The starting design is an antibody Fv that sits against a helical surface of a nucleotide-binding universal stress protein (UspA family) from Halobacteria. All structures and binding effects described here are computed, not measured.

Target sequence: MDLLVALDDSEPGWAALEYALEEHPEADITVTHVVDLSESGYGEFAHLGSDTMAERRRERAEELFEEARERATGREPPAEIETELLEGPPATEIIELAAERGVDRICVGSHGRTGVSRILLGSVAERIARRAPVPVTIVR

Starting design: VH: QVQLVQSGAEVRKPGASVKVSCKASGDSFINLIISWVRQAPGQGLEWMGSIDPLLDDTAYAQKFQGRVTITADESTSTAYMELSSLRSEDTAIYYCARFDLALVALDSWGKGTLVTVSS VL: DIQMTQSPSTLSASIGDRVTITCRASEGNPNTLAWYQQKPGKAPKLLIYKASTLQSGAPSRFSGSGSGTDFTLTISSLQPDDFATYYCQQHKRRIVTFGGGTKLEIK

Modelled complex:
């Protein structure tokens, strides 16, 4: 079974990884993170340093993947995961990767770090659930 | 299943624009990814772009970036392709087709719209 | 963008022949290749998707194979109805790319 986990540094994102590792221990797991260079936390000043911000986001993504590998290898039995860094609109990139790879399932957190409500489904998770060509597990 | 009905043939002069329509039925329009593919006489297939109304996402082939605009109107279940600054080389049959993400392929095609660009 | 090289550009064969058409992608990647058949004056028709899955209603004499960068379409026993132009197509990151086509002429 090929499983795609969309990961960010959020409680639901990590919960999605932990769910995949626990419920599908024999799956071939690819963990993906999407860097959305169009999103700025600081308005147009972020665009003035766009190369630096992009490099920092890639570095953060590698740290995220390293932590994911540590969690996987720290399990009993240890698990191995593959990682994939994507750039672009998050829902689009995750859906495209899933279709391209022919994965059997997507696991995603109910919202990301930028979610404004813990009750409402985040826009990325909702778009993935509505468009994905495979079953989607949404983890809270 | 999905059926695509295109608008009729068009004749234009160089420098003008043309807008071709593609009306979809047989599934909810919001769920359909619509692609535009053209074919000049005696030539191969050339993808121009696609629109995904659900994700509010449009992609264009690099060759057509800046000249092609693809839009959708959910209320009429119709996609549109507009090509501007027409040249004689733009004389072609223009197809719309449904891109199915599960198949990763264009599984339903319109019959095509002939656009002729001549002086 | 992925470039697709399709060969041969034209192929002549007799009824009953085994016919092979090839398609090569400029980048090695997933098996999302599709094959289309187009008859004169008609829109293309999906024949094979995901490299090897036969579309519903397509004749069983058609098969697809390959992975990575090299793909083939095979017609096991050519029939008169198979006179057409065949296109391969790949999709990556929302971009669709077609091969140049193979015109199959029946002697």

HC and LC mark the binder's heavy and light chains, numbered sequentially along each chain rather than by an antibody scheme. The HC loops gather around target R131, where HC D52 forms a salt bridge. The LC loops face an acidic stretch made of target E93, E96 and E100. Each trial is compared with the baseline, the best design so far.

## Trial 1

Problem: HC L55 in CDR-H2 packs against target T92, I95, R127 and R131, HC L101 in CDR-H3 against target R131, and LC T32 against target E100. What does HC L55I/HC L101M/LC T32I do?

Solution: Predicted affinity is much lower, with no reliable binding pose. All the new side chains are hydrophobic, so shape or the loss of threonine's hydroxyl may matter. The baseline stays.

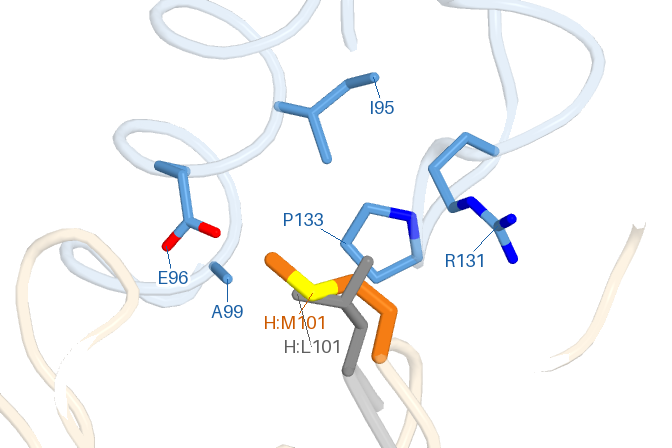
HC L101M is shown with target I95, E96, A99, R131 and P133, with the old side chain gray, the new one orange and target residues blue. Dashes in these pictures mark polar contacts in a single prediction; a bond that most other predictions lack is treated as absent in the text.

## Trial 2

Problem: HC L55 lies against target T92, I95, R127 and R131, while LC P30 has no steady contact. LC R93 forms a salt bridge with target E93 and hydrogen-bonds to the target E87 backbone. How does HC L55Q/LC P30S/LC R93S fare?

Solution: Predicted affinity falls sharply, and the mutations are dropped. The pose is uncertain, but losing both a hydrophobic contact and a charge pair is a plausible cause.

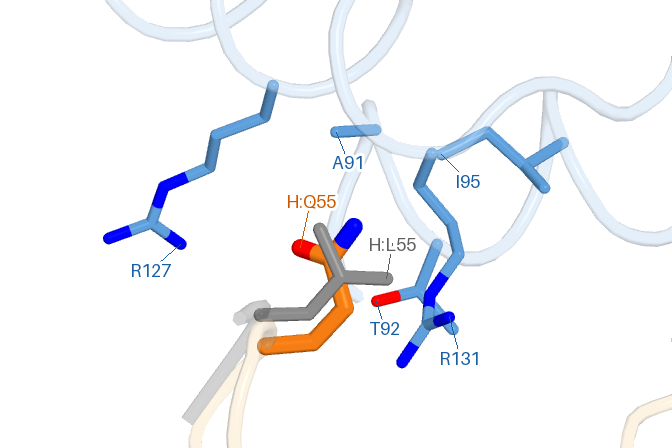
HC L55Q is shown with target A91, T92, I95, R127 and R131.

## Trial 3

Problem: HC L54 rests on target R130 and R131, and LC T32 on target E100. What follows from HC L54R/LC T32L?

Solution: The baseline holds, as predicted affinity is far lower and no dependable pose emerges. The new arginine may be repelled by the target's arginines, although the LC mutation could also be responsible.

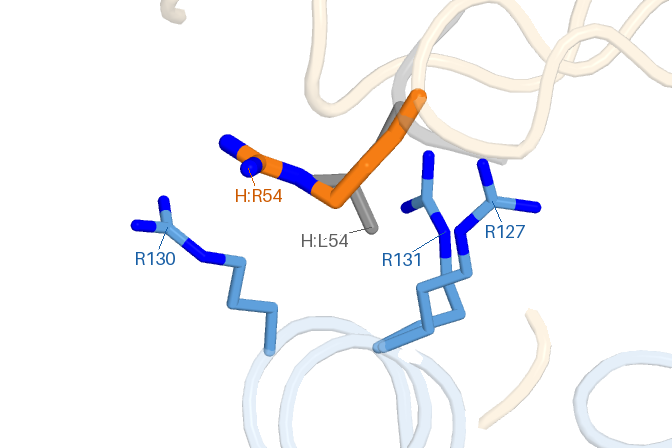
HC L54R appears beside target R127, R130 and R131.

## Trial 4

Problem: HC S28 and HC P53 make no steady target contact, and LC K92 only grazes target E100. What is the effect of HC S28T/HC P53V/LC K92D?

Solution: Predicted affinity is much lower, so none is kept. With no trustworthy pose, the cause is speculative: aspartate may repel target E100, or removing proline may reshape CDR-H2.

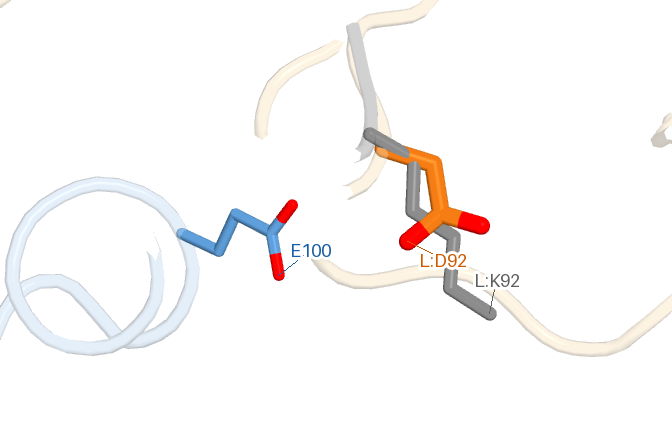
LC K92D is drawn with target E100.

## Trial 5

Problem: HC L54 packs against target R130 and R131, while LC N29 brushes target E100. How does HC L54T/LC N29Y compare?

Solution: Predicted affinity is lower, and the baseline stays. HC T54 keeps the same partners, LC Y29 packs against and hydrogen-bonds to target E100, and the LC R93 backbone also bonds to that glutamate. These gains do not explain the decline, though threonine may offer too little hydrophobic surface.

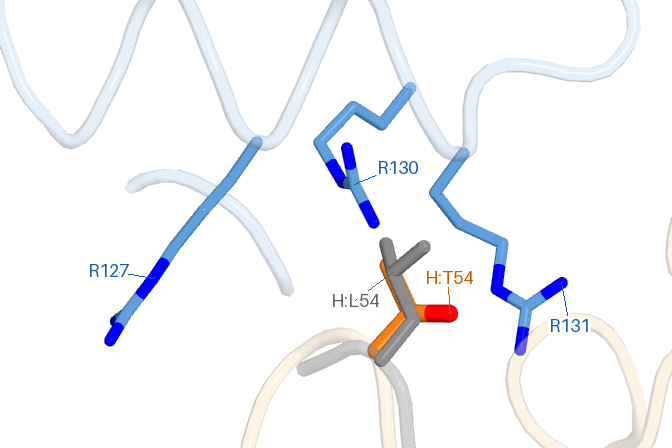
HC L54T is shown with target R127, R130 and R131.

## Trial 6

Problem: HC L55 contacts target T92, I95, R127 and R131, HC D57 just reaches target T92, and LC T32 meets target E100. What does HC L55N/HC D57G/LC T32I do?

Solution: The variant has far lower predicted affinity and no settled pose, and is set aside. Asparagine may suit leucine's site poorly, and glycine may loosen the loop. LC T32I, shared with trial 1, is another suspect.

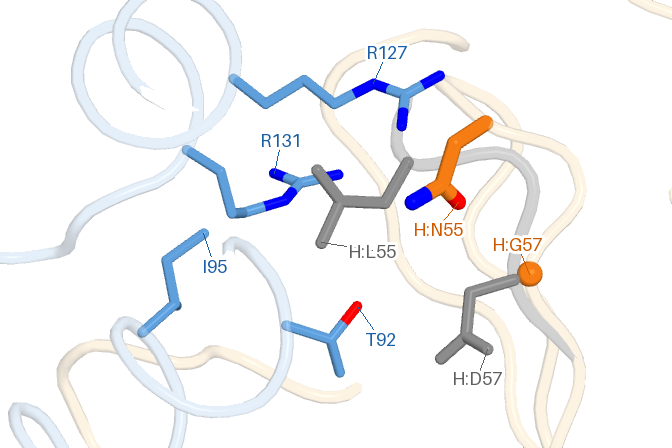
HC L55N/HC D57G is overlaid on the baseline pose, with target T92, I95, R127 and R131.

## Trial 7

Problem: HC N31 hydrogen-bonds through its backbone to target R131, which HC L101 packs against. LC N29 lightly touches target E100. What comes of HC N31T/HC L101N/LC N29D?

Solution: Lower predicted affinity leaves the baseline in place. HC T31 keeps the backbone bond, HC N101 trades packing for a hydrogen bond to the target R131 backbone, and HC L55 loses target I95. The polar bond may not repay the lost packing, and LC D29 puts a negative charge near target E100.

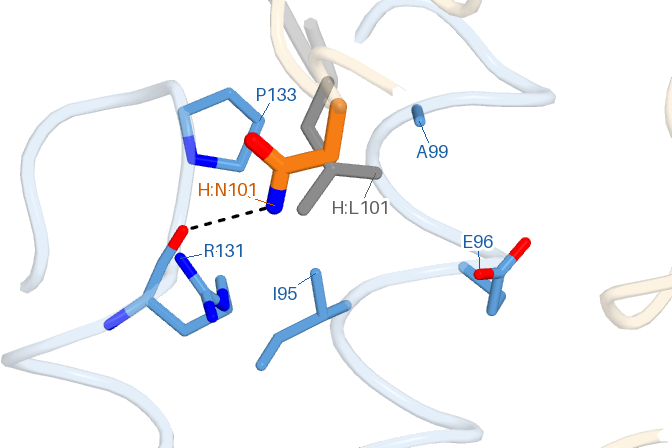
HC L101N appears with target I95, E96, A99, R131 and P133.

## Trial 8

Problem: HC L54 lies on target R130 and R131, and HC L101 on target R131 alone. How does HC L54I/HC L101F fare?

Solution: Predicted affinity is higher, and this becomes the baseline. HC I54 keeps the same partners, while HC F101 spreads across target I95, E96, A99, R131 and P133, although HC L55 loses target I95. The ring probably fills largely nonpolar space that leucine left open, but neither mutation is tested alone.

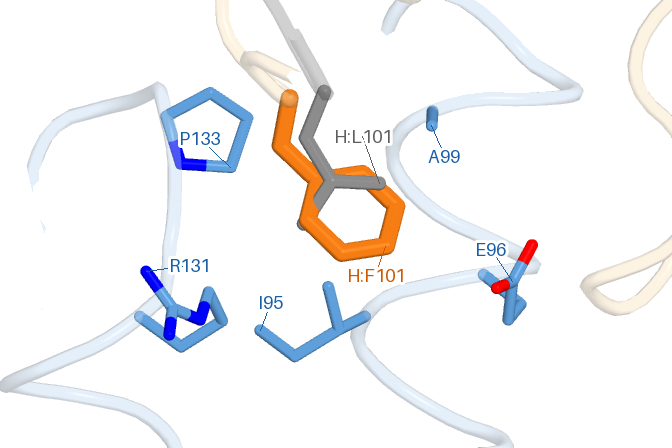
HC L101F is shown with target I95, E96, A99, R131 and P133.

## Trial 9

Problem: HC D52 forms a salt bridge with target R131. LC R94 packs against target T92 and E96, and its backbone hydrogen-bonds to the latter. What does HC D52S/LC R94W do?

Solution: Predicted affinity drops steeply, no reliable pose is found, and the baseline stays. Each mutation removes a charge that complements the nearby target surface, which may account for the loss.

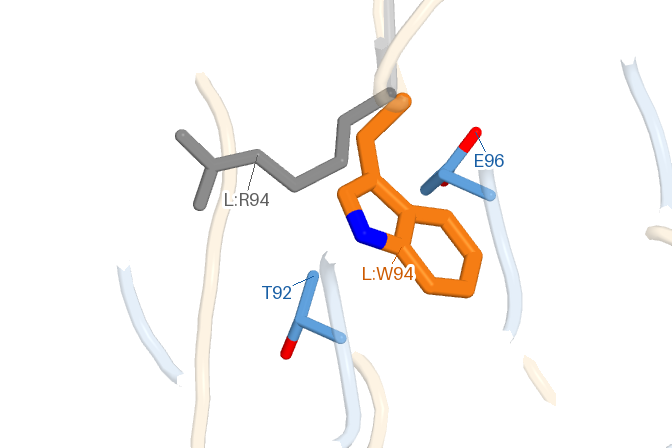
LC R94W is overlaid on the baseline pose, with target T92 and E96.

## Trial 10

Problem: HC I30 skims target R130 and R131, and HC D57 skims target T92. What is the effect of HC I30L/HC D57F?

Solution: Predicted affinity is about the same, so the baseline is retained. HC L30 only grazes target R131, HC F57 packs against target T92, and LC R94 gains a salt bridge with target E93. Both positions seem peripheral, and the added contacts bring no clear benefit.

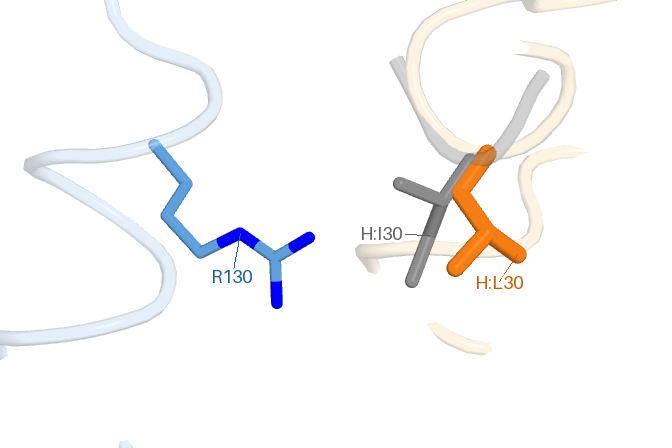
HC I30L is drawn with target R130.

## Trial 11

Problem: HC D52 pairs with target R131, HC L55 now packs against target A91, T92 and R131, and HC D56 brushes target R127. How does HC D52V/HC L55W/HC D56N compare?

Solution: Much lower predicted affinity rules it out, and its pose is unresolved. CDR-H2 loses negative charge facing the target's arginines, and tryptophan may be too bulky for leucine's site.

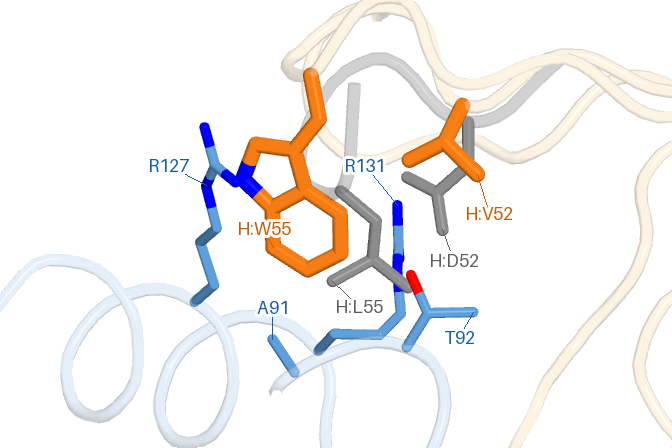
HC L55W/HC D52V is overlaid on the baseline pose, with target A91, T92, R127 and R131.

## Trial 12

Problem: HC I33 packs against target R131, and HC F101 against target I95, E96, A99, R131 and P133. LC N29 now hydrogen-bonds to the target E100 backbone. What follows from HC I33L/HC F101Y/LC N29S?

Solution: This variant has higher predicted affinity and becomes the baseline. HC L33 still meets target R131. HC Y101 keeps the ring's contacts except target A99 and adds a hydrogen bond to target E96. LC S29 retains the backbone bond and packs against target E100.

Nearby, LC K92 gains a salt bridge with target E100, and the LC R93 backbone bonds to target E96. Better pairing with these glutamates probably helps, though the credit cannot be divided among the mutations.

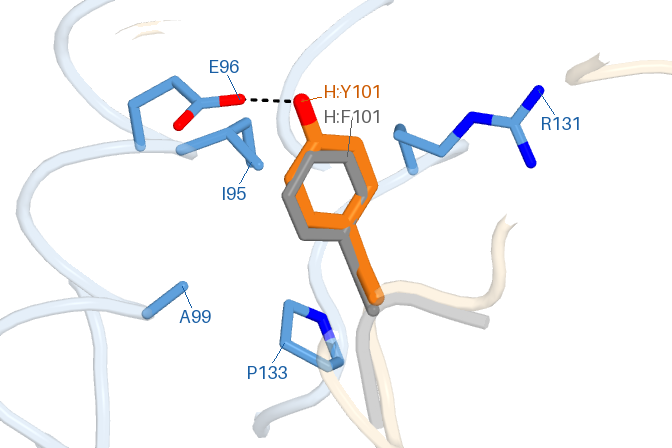
HC F101Y is shown with target I95, E96, A99, R131 and P133.

## Trial 13

Problem: HC L33 rests on target R131, and HC I54 on target R130 and R131. What does HC L33E/HC I54Y do?

Solution: Predicted affinity is far lower, with no dependable pose, and neither mutation is kept. Glutamate might pair with arginine, but burying its charge could be costly. Tyrosine may also crowd the site.

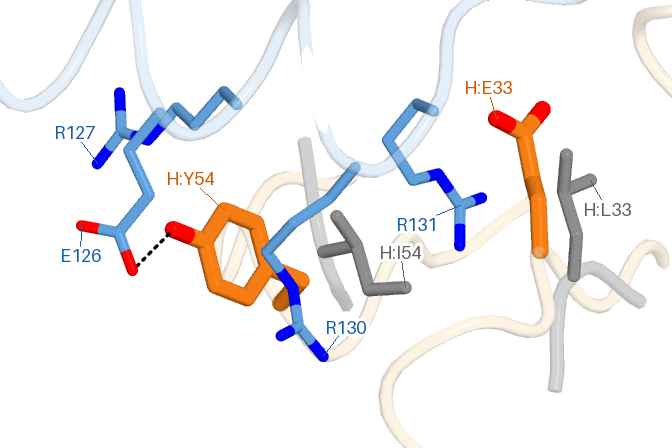
HC I54Y/HC L33E appears with target E126, R127, R130 and R131.

## Trial 14

Problem: HC Y101 packs against target I95, E96, R131 and P133 and hydrogen-bonds to target E96. LC R93 forms a salt bridge with target E93 and bonds to target E96 through its backbone. How does HC Y101V/LC R93N fare?

Solution: The baseline stands, because predicted affinity is much lower. HC V101 reaches only target R131 and P133, while LC N93 keeps the backbone bond but lacks the salt bridge. Both losses probably contribute.

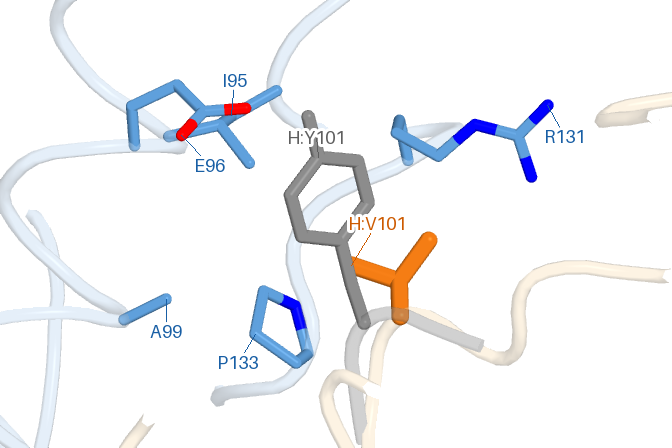
HC Y101V is drawn with target I95, E96, A99, R131 and P133.

## Trial 15

Problem: HC N31 now just touches target R131, which HC L33 packs against. LC N31 hydrogen-bonds to the backbone of target E100 and R101. What comes of HC N31D/HC L33Q/LC N31H?

Solution: Predicted affinity is essentially unchanged, and the baseline stays. The HC D31 backbone bonds to target R131, while HC Q33 makes only slight contact there. LC H31 exchanges hydrogen bonds for packing against target E100, R101 and G102. Gains and losses may cancel, or these positions may be tolerant.

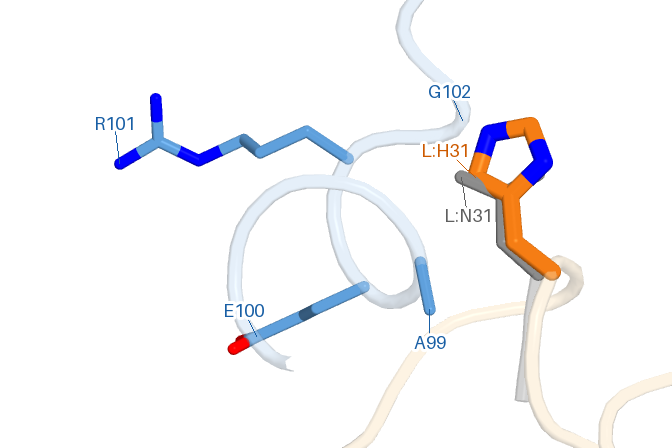
LC N31H is shown with target A99, E100, R101 and G102.

## Trial 16

Problem: HC L55 now contacts target A91, T92, I95, R127 and R131. HC Y101 covers target I95, E96, R131 and P133, and LC R93 pairs with target E93. What is the effect of HC L55V/HC Y101N/LC R93H?

Solution: Predicted affinity is much lower, no credible pose remains, and the mutations are discarded. Smaller HC side chains probably leave gaps, and histidine, being shorter and mostly neutral, is a poor substitute for arginine in a salt bridge.

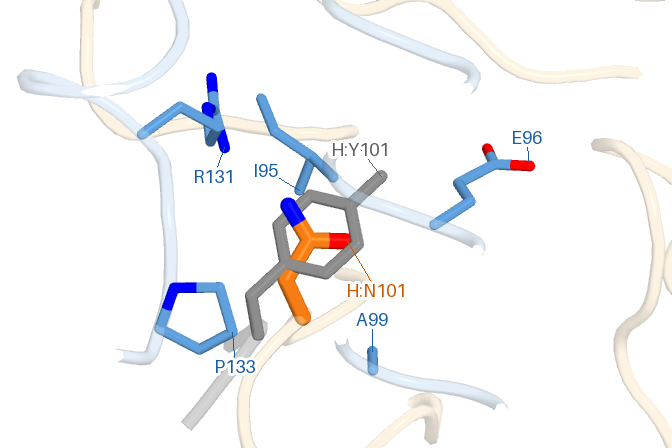
HC Y101N appears with target I95, E96, A99, R131 and P133.

## Trial 17

Problem: HC L33 packs against target R131. LC R94 lies on target T92 and E96, bonding to the latter through its backbone. How does HC L33E/LC R94N compare?

Solution: Far lower predicted affinity leaves the baseline unchanged. HC E33 merely grazes target R131 and forms no salt bridge, while LC N94 keeps only the backbone bond. HC D57 gains a hydrogen bond to target T92, and HC L55 loses target R127. Since glutamine at HC 33 is tolerated in trial 15, the likelier causes are glutamate's charge or the missing LC arginine.

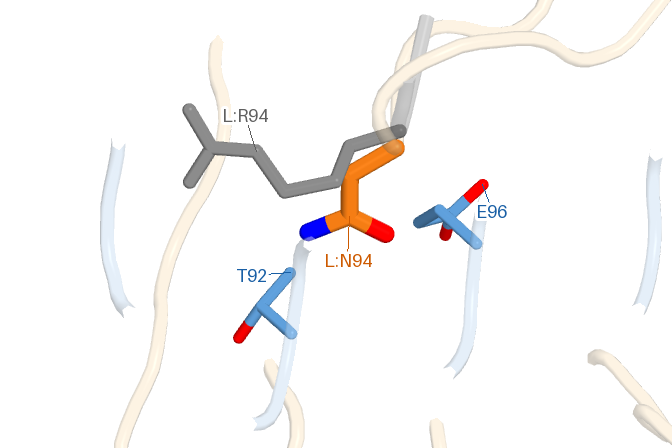
LC R94N is drawn with target T92 and E96.

## What the target wants

The best design comes from trial 12 and carries HC I33L/HC L54I/HC L101Y/LC N29S relative to the start. Its predicted affinity is higher, and its interface is modelled with confidence.

Final design: VH: QVQLVQSGAEVRKPGASVKVSCKASGDSFINLLISWVRQAPGQGLEWMGSIDPILDDTAYAQKFQGRVTITADESTSTAYMELSSLRSEDTAIYYCARFDYALVALDSWGKGTLVTVSS VL: DIQMTQSPSTLSASIGDRVTITCRASEGSPNTLAWYQQKPGKAPKLLIYKASTLQSGAPSRFSGSGSGTDFTLTISSLQPDDFATYYCQQHKRRIVTFGGGTKLEIK

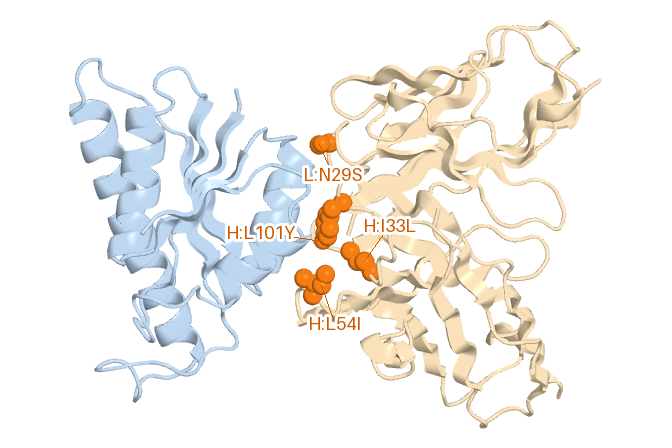
The whole final complex is shown with the target pale blue, the binder pale orange and side chains that differ from the start as orange spheres.

The predictions favor an aromatic ring at HC 101 covering target I95, R131 and P133, with tyrosine also able to hydrogen-bond to target E96. Around the target's arginines, they favor leucine at HC 55, isoleucine or leucine at HC 54, and an uncharged residue at HC 33. HC D52 and HC D56 supply salt bridges to target R131 and R127.

Along the acidic stretch, the predictions favor positive charge from LC K92, R93 and R94, supported by hydrogen bonds from LC H91 to target E96 and from LC S29 to the target E100 backbone. HC 30, HC 31, HC 57 and LC 31 appear more flexible in what they accept.

They disfavor small side chains at HC 101, glutamate at HC 33, like charges facing each other, and replacing HC D52, HC L55, LC T32, LC R93 or LC R94. Every trial combines mutations, so these preferences are inferred from patterns across variants.